# Substitutions in a minibinder against Trichuris gluconokinase

The starting design is a helical minibinder of 63 residues that rests mainly on its fourth helix against gluconokinase from Trichuris, with further contacts from its first and second helices.

Starting binder: SKYSEFAEWIKDPENLDAFQKAFGENMGNLEAQKSFLLSKGLDLSDEDTKKAGELYQWMVEMQ

Target, which may be one domain of the protein: MALPAGAVDVSHAISGKGLTLILMGVSGSGKSTIGRALSLKLGIPFLDGDDYHSAFNKAKMCRGEPLSDEERAQWLSIMSRLAQQFHVKQQTVIIGCSALKQQYRQRLVGRREQTTWIFYLHVPLEMAQARLSSRTGHFFKPWLLKSQYEILECPSPNEFHTVTVDASQPITAVVNEICTFLKSLNTTAGEIE

Co-folded model of the target and the binder:
């Protein structure tokens, strides 16, 4: 599949640098949709964190048993290990993960702080509700989404390499905003470690 | 145990929805959470109510 000229420039600039590009945010912020669109546009793999929940942890939920701290950490450690595998092969990867608390982001990033970028997909609650309601219908539970906003610890630039992205925009505009940022890293590529 | 009764109770989808709604509306409010559970015949201790709250938080985080 041929890439647009601007996307070829961005893909070439970052694909061999072993970067970890994390899309984080609440349900309805567009992590999967934006991640797949960005992956297609740049020719870079996308890993959806939702695909890596263990059957054991799901079974505990069905029994009404909360996960221990270590069991919660295992899911993040799997994603972190995958990111490390891409990194050591100098392959850039896009990862979608809600990562609502700072400690979750710390575990996901691990020791790759200099080569990891977190894109916080910021969206107002009302818009996330509208997106989820139209997508899931009668399975949508507004109280779970509201609780995600209540537990969310918004990332700051001082935490890691973090970019807040206006995810209230159409998908193409969000993807273009991310690509514009990634192109700016190429302009300063000699400064990225 | 009283927690085991709660765990069985939430296996019913309507009860699960009620639990999630009540705990979501009363995040961080132990007394309101206990009051809700008691209204369902579930007289959980503070510690067990906090455990139920941890289960809810996991459900939120894994959406």
């Amino acid at each position: 599949m041929a890439l647009p000229a601007g996307a070829v420039d961005v893909s070439h600039a970052i694909s061999g640098k072993g970067l970890t590009l994390i899309l984080m945010g609440v349900s309805g912020s567009g992590k999967s949709t934006i991640g797949r669109a960005l992956s297609l546009k740049l020719g870079i793999p996308f890993l959806d964190g939702d695909d890596y929940h263990s059957a054991f942890n799901k079974a505990k939920m069905c029994r009404g048993e909360p996960l221990s701290d270590e069991e919660r950490a295992q899911w993040l450690s799997i994603m972190s290990r995958l990111a490390q595998q891409f990194h050591v092969k100098q392959q850039t990867v896009i990862i979608g993960c809600s990562a609502l608390k700072q400690q979750y982001r710390q575990r996901l990033v691990g020791r790759r702080e200099q080569t990891t970028w977190i894109f916080y997909l910021h969206v107002p609650l009302e818009m996330a509700q509208a997106r989820l309601s139209s997508r899931t219908g009668h399975f949508f539970k507004p109280w779970l989404l509201k609780s995600q906003y209540e537990i969310l610890e918004c990332p700051s630039p001082n935490e890691f390499h973090t970019v807040t992205v206006d995810a209230s925009q159409p998908i193409t505009a969000v993807v273009n905003e991310i690509c514009t940022f990634l192109k700016s890293l190429n302009t300063t590529a000699g400064e990225i470690e | 145990s009283k927690y085991s009764e709660f765990a069985e109770w939430i296996k019913d989808p309507e009860n699960l929805d009620a639990f999630q709604k009540a705990f979501g509306e009363n995040m961080g409010n132990l007394e309101a959470q206990k009051s809700f559970l008691l209204s369902k015949g579930l007289d959980l201790s503070d510690e067990d109510t906090k455990k139920a709250g941890e289960l809810y938080q996991w459900m939120v985080e894994m959406q």

On helix 4, binder K51, L55, W58 and M59 cover the target's surface around M61, G64 and P66. Binder Y56 and V60 lie along the target helix bearing W143, S147 and Q148, while binder E61 hydrogen-bonds to target Y104. From helix 2, binder D17 and Q20 reach target K141 and W143.

All structures and binding effects here come from a model, and none has been measured experimentally. Each step is compared with the parent sequence, the best design up to that point.

## Step 1: Q63M

What happens when the binder's terminal Q63, which rests against target L144, becomes methionine?

Predicted affinity is lower, and the parent sequence stays. The methionine only grazes target S27 and Q148. Elsewhere, binder Q20 loses its hydrogen bond to target K141, and binder M27 leaves target E150. In this setting, the new side chain seems to gain too little to offset those losses.

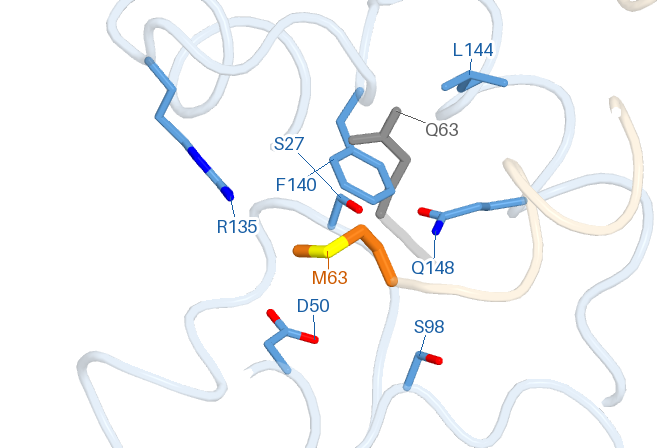
Q63M, with the old side chain in gray, the new one in orange and target residues including S27, L144 and Q148 in blue. The close-ups each come from a single predicted structure, whose polar contacts are dashed; the text counts only contacts that most of the models share.

## Step 2: M62F

Binder M62 lies against target H53. How does phenylalanine fare there?

Predicted binding is essentially unchanged, so the substitution is not kept. The ring touches target H53, R72 and W75, and the residue's backbone hydrogen-bonds to target N57. Binder E61 gains a backbone hydrogen bond to target S98, while binder M27 loses target E150. Added contacts do not always mean a better prediction.

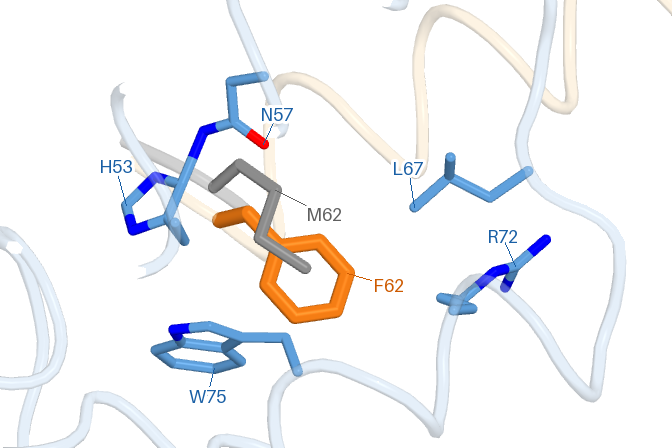
M62F beside target H53, N57, R72 and W75.

## Step 3: Q20K

On helix 2, binder Q20 hydrogen-bonds to target K141 and touches W143 and L144. What does lysine do in its place?

The variant is far less likely to bind, by the model, and is dropped. It has no reliable placement on the target. A plausible cause is that a positive charge now faces target K141, where glutamine could accept a hydrogen bond.

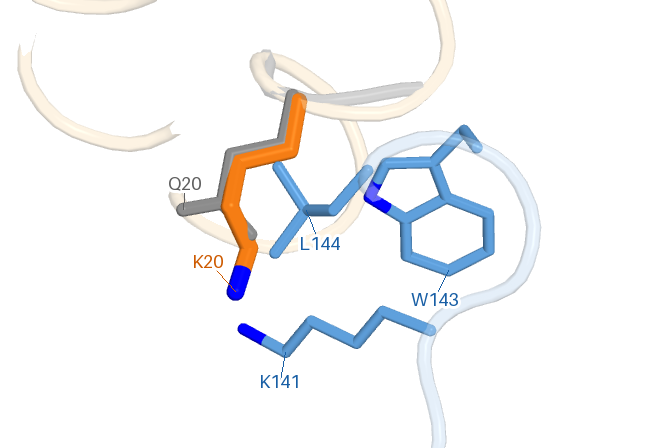
Q20K overlaid on the parent's pose, with target K141, W143 and L144.

## Step 4: A7M

Binder A7, on helix 1, only brushes target R63 and G64. What follows from putting methionine here?

The design is predicted to bind worse, and alanine stays. The model settles on no clear arrangement, so contacts cannot explain the result. A long nonpolar side chain may be a poor partner for the polar backbone of this target loop.

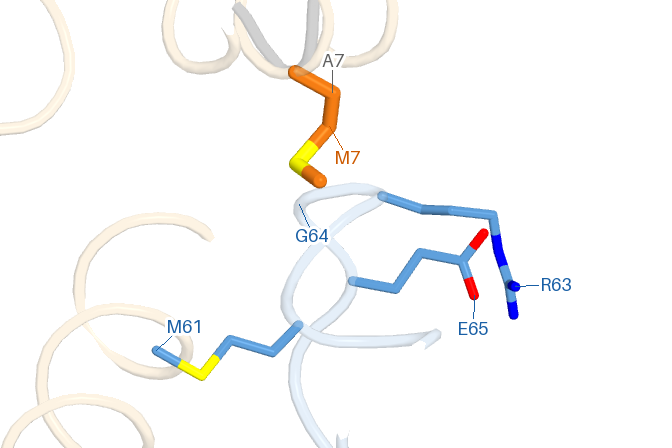
A7M overlaid on the parent's pose, near target R63, G64 and E65.

## Step 5: V60D

Binder V60 nestles against target S147, Q148 and I151, with its backbone hydrogen-bonded to Q148. How does aspartate compare?

Predicted binding is sharply reduced, and the substitution is discarded. No dependable complex emerges. Aspartate probably has to shed water to sit beside target I151, with no positive partner among valine's neighbors to repay the cost.

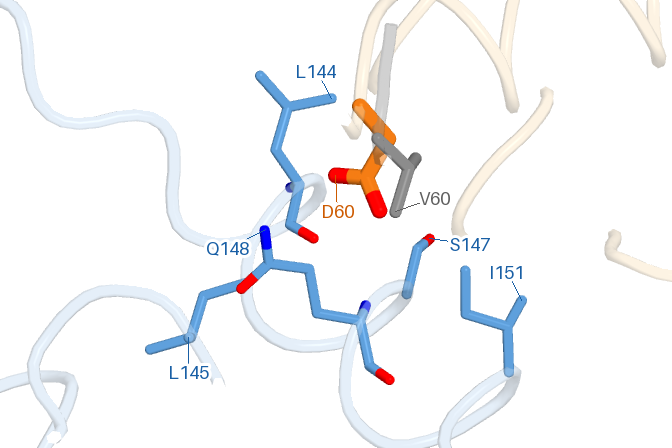
V60D overlaid on the parent's pose, with target S147, Q148 and I151.

## Step 6: M59A and E61K

Binder M59 touches target M61, and binder E61 hydrogen-bonds to target Y104 while lying against it and I151. What if they become alanine and lysine?

Predicted affinity is much lower, so neither is kept. The binder's position is uncertain. Lost nonpolar contact and the reversed charge could each matter, and this step cannot separate them.

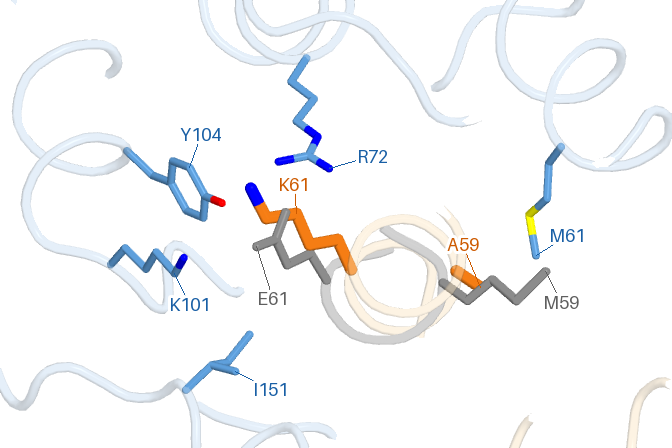
M59A and E61K overlaid on the parent's pose, with target M61, R72, K101 and Y104.

## Step 7: A7Q and M59Y

Binder A7 skims target R63 and G64, and binder M59 leans on target M61. What do glutamine and tyrosine do at these positions?

The pair is predicted to bind better and enters the parent sequence. Binder Q7 hydrogen-bonds to the backbone of target R63. Binder Y59 keeps the contact with target M61 and adds a hydrogen bond to its backbone. Pairing with exposed backbone groups may explain the gain, though this step credits neither substitution alone.

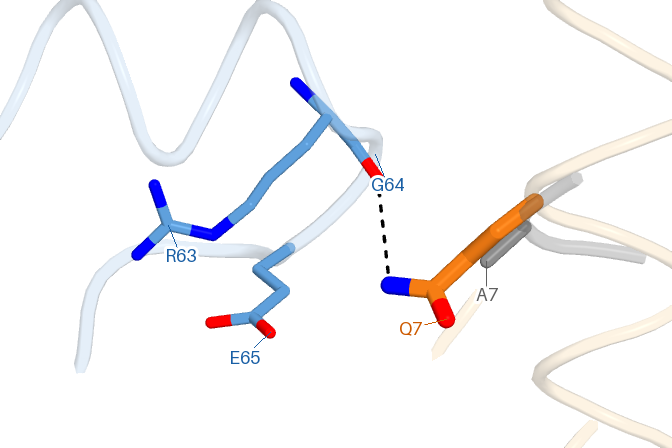
A7Q beside target R63, G64 and E65.

## Step 8: Y56F and Q57K

Binder Y56 lies on target L144 and S147 and hydrogen-bonds to S147 and the W143 backbone. Binder Q57 scarcely reaches target R72, K101 and I151. What comes of changing them to phenylalanine and lysine?

Together they are predicted to diminish binding greatly, and both are dropped. The model cannot place the variant with confidence. Phenylalanine lacks the hydroxyl behind tyrosine's hydrogen bonds, and lysine may be repelled by target R72 and K101, so either could be responsible.

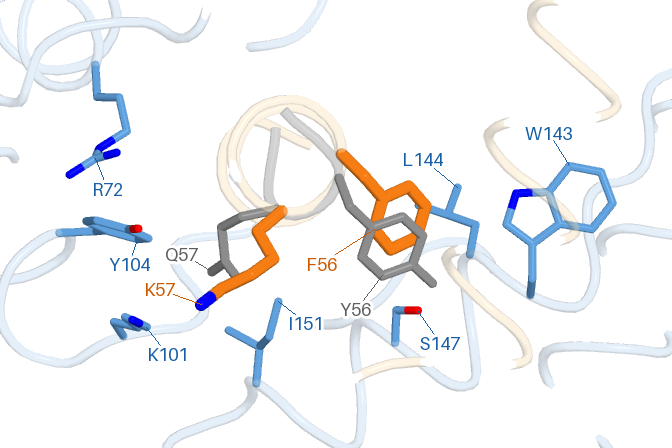
Y56F and Q57K with target R72, K101, W143 and S147.

## Step 9: W58D

Binder W58 spreads over target H53, M61, P66, L67 and R72 and hydrogen-bonds to the L67 backbone. What is the effect of aspartate here?

Predicted binding is improved, and W58D is carried forward. Aspartate still touches target M61 and L67, keeps the backbone hydrogen bond and forms a salt bridge with target R72. Binder E61 gives up its own bridge to that arginine and gains contact with target I151, while binder Q63 loses a backbone hydrogen bond to target S27. Matching the arginine's charge appears to be worth more than the ring's broad coverage.

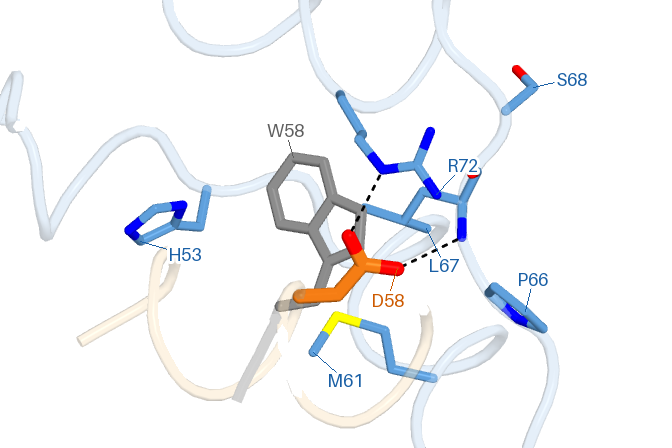
W58D among target M61, P66, L67 and R72.

## Step 10: L55I and Q63F

Binder L55 covers target M61, G64 and P66, and binder Q63 touches target L144. How do isoleucine and phenylalanine compare?

This variant is predicted to bind far worse, and the parent sequence stands. Binder I55 trades target P66 for E65, and binder F63 keeps target L144 while its backbone hydrogen-bonds to S98. Nearby contacts shift too: binder E54 loses target P66 and binder D58 loses target M61, although binder Y56 and Y59 gain contacts. Either new shape may reseat helix 4 less favorably.

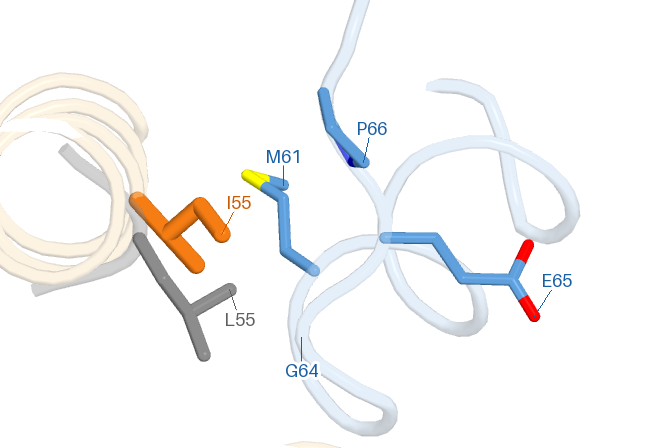
L55I against target M61, G64, E65 and P66.

## Step 11: Q7A

Binder Q7 hydrogen-bonds to the backbone of target R63 and touches G64. What happens when it returns to alanine?

Predicted affinity is about the same, and the parent sequence retains Q7. Alanine makes only glancing contact with the loop, so the hydrogen bond seems dispensable. This points to M59Y as the likelier source of the gain in step 7, although W58D has since changed the background.

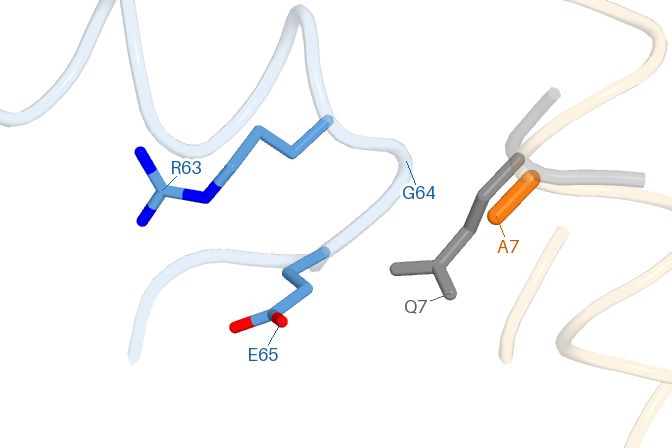
Q7A near target R63, G64 and E65.

## Step 12: E54M and E61R

Binder E54 touches target P66. Binder E61 forms a salt bridge with target K101, hydrogen-bonds to Y104 and contacts I151. What if these glutamates become methionine and arginine?

By the model, the result is much less likely to bind, and it is set aside. Binder M54 still touches target P66. Binder R61 lies against target R72, W75 and Y104 without glutamate's polar bonds, and binder Y59 loses its packing against target M61. As in step 6, a positive charge at binder position 61 is a reasonable suspect, but neither step isolates it.

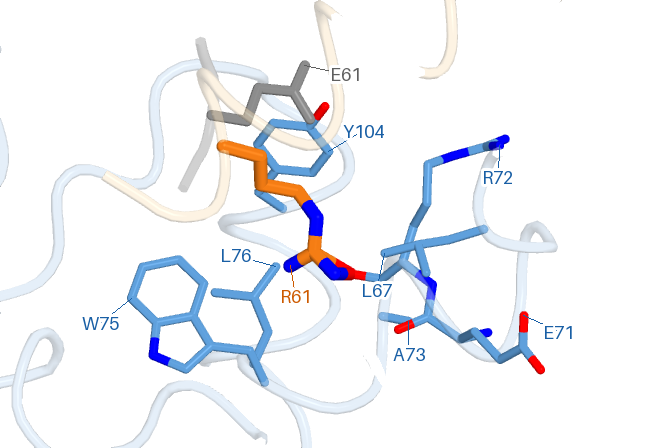
E61R with target R72, W75 and Y104.

## Step 13: Q20L and Y59V

Binder Q20 hydrogen-bonds to target K141 and touches W143, while binder Y59 holds target M61 through packing and a hydrogen bond. How do leucine and valine fare in their places?

Predicted binding falls steeply, and neither is adopted. Binder L20 hardly meets target W143, and binder V59 only brushes target M61 and L144. Losing hydrogen bonds and close packing at both sites probably outweighs a new contact between binder M27 and target I151.

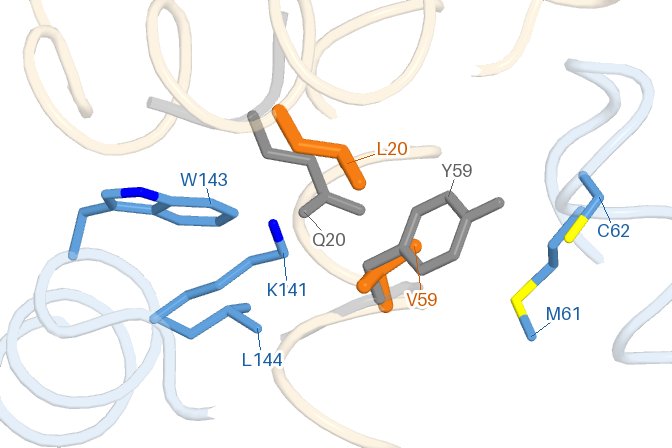
Q20L and Y59V with target M61, K141, W143 and L144.

## Step 14: V60Q and M62S

Binder V60 sits against target S147 and Q148, and binder M62 against target H53, K58 and M61, each also hydrogen-bonding through its backbone. What do glutamine and serine change?

The design is predicted to bind much worse and is dropped. With no trustworthy complex to inspect, the cause is uncertain. Both substitutions replace nonpolar packing with polar groups, echoing V60D.

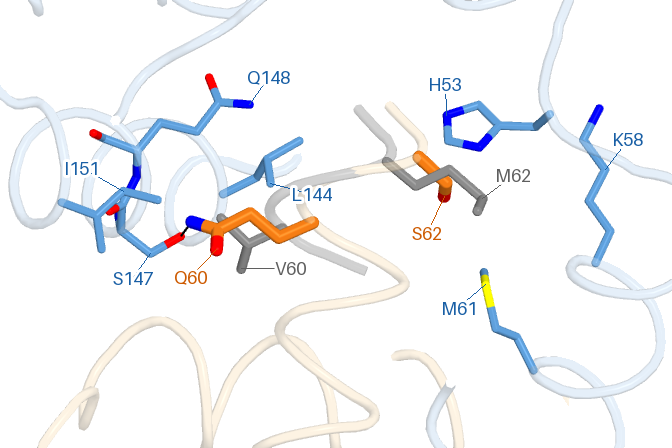
V60Q and M62S with target H53, K58, S147 and Q148.

## Step 15: L55Y and Y56L

Binder L55 rests on target M61, G64 and P66, and binder Y56 hydrogen-bonds to target W143 and S147. What happens when leucine and tyrosine swap places?

Predicted affinity is far lower, so the original order stays. Binder Y55 adds target E65 and a hydrogen bond to the target M61 backbone, but binder L56 makes no lasting contact. Binder Y59 and E61 lose their hydrogen bonds to target M61 and Y104, despite gains at binder Q57 and V60. Alongside step 8, this suggests that Y56 matters, though it is replaced alone in neither.

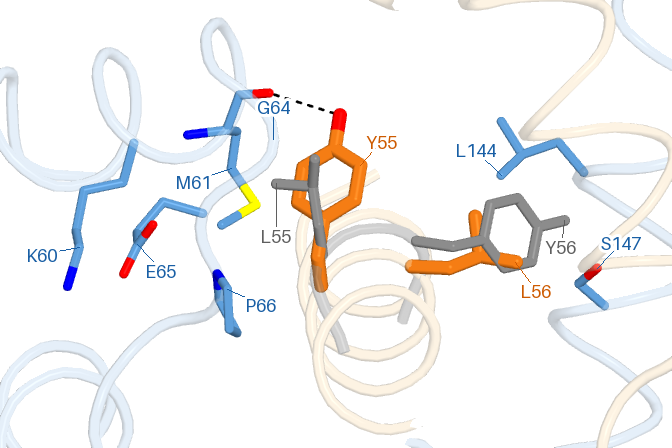
L55Y and Y56L with target M61, P66, L144 and S147.

## Step 16: Q7A and K51R

Binder Q7 engages target R63 and G64, and binder K51 lies against target P66. What is the effect of alanine and arginine together?

Predicted binding is about level, and the parent sequence stays. Alanine again only skims the loop, while arginine preserves the contact with target P66. Since Q7A alone makes little difference, lysine and arginine look interchangeable here.

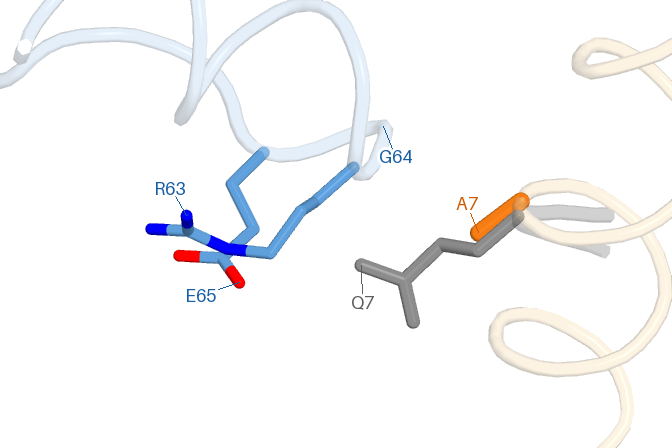
Q7A alongside target R63, G64 and E65.

## Step 17: I10V and G24S

Binder I10, on helix 1, just reaches target G64, and binder G24, on helix 2, grazes target S147. How do valine and serine compare?

There is little change in predicted affinity, and neither is kept. Valine remains at the fringe. Binder S24 touches target W143 and hydrogen-bonds to its backbone and to S147, and the backbone of binder Q63 bonds to target S27. However, binder Q20 loses its bond to target K141 and binder M27 leaves target E150, so gains and losses may cancel.

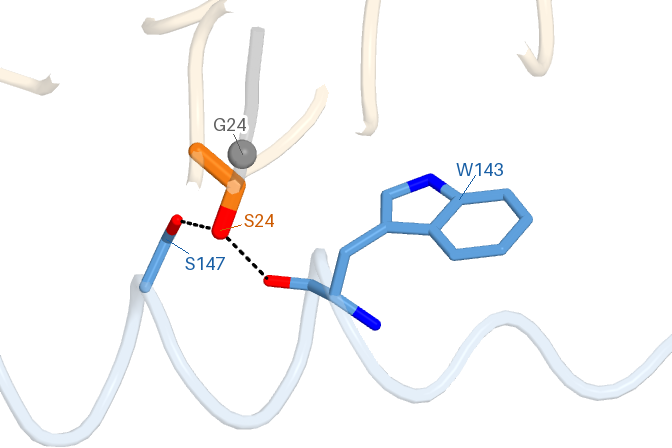
G24S beside target W143 and S147.

## Step 18: E54N and Q63M

Binder E54 touches target P66, and binder Q63 touches target L144. What follows when they become asparagine and methionine?

The pair is predicted to boost binding and joins the parent sequence. Binder N54 keeps target P66, while binder M63 settles among target S27, L144, L145 and Q148. This fuller, partly nonpolar packing may help. Yet Q63M alone lowers predicted affinity in step 1, so any benefit may depend on E54N or the substitutions kept in between, or the gain may come from E54N itself.

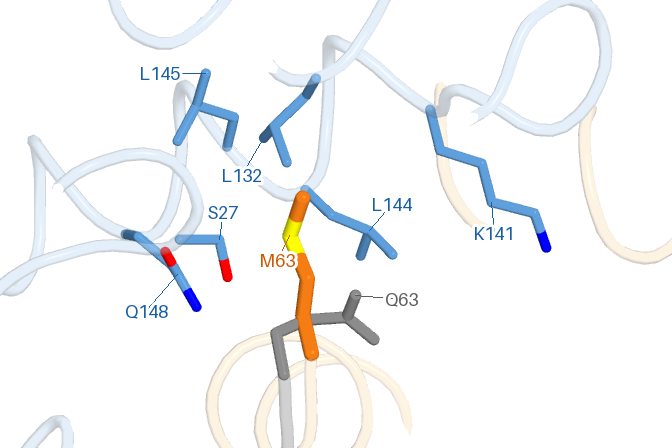
Q63M among target S27, L144, L145 and Q148.

## The resulting design

The best design overall carries A7Q, E54N, W58D, M59Y and Q63M. It is predicted to bind far better than the start, and its interface is modelled with confidence.

Final binder: SKYSEFQEWIKDPENLDAFQKAFGENMGNLEAQKSFLLSKGLDLSDEDTKKAGNLYQDYVEMM

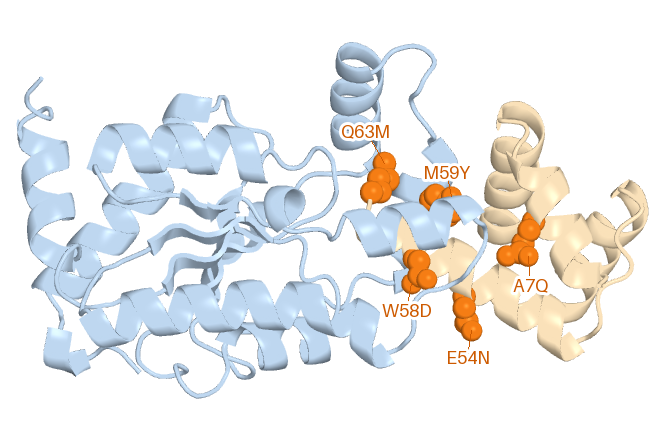
The whole final complex, with the target in pale blue, the binder in pale orange and side chains that differ from the start as orange spheres.

## What this target wants from a binder

The predictions favor an interface carried by helix 4, with acidic side chains facing the target's basic ones. Binder D58 pairs with target R72, and binder E61 with target K101 and Y104. W58D is the only gain traced to a single substitution.

They also favor tyrosines that both pack and hydrogen-bond: binder Y56 at target W143, L144 and S147, and binder Y59 at target M61. Around these, nonpolar binder L55, V60 and M62 supply close packing, joined by M63 in the final sequence. On helix 2, the acidic D17 and neutral, polar Q20 of the binder suit target K141 and W143. There is more latitude at binder positions 7, 10, 24 and 51, and position 62 accepts phenylalanine.

The predictions argue most directly against lysine at binder position 20, aspartate at 60 and, less strongly, methionine at 7. Paired substitutions give less certain warnings against a positive charge at 61, losing tyrosine at 56, small side chains at 59, reshaping leucine 55 and polar replacements at 60 and 62. Throughout, the model tends to favor preserving these interactions over adding contacts at their expense.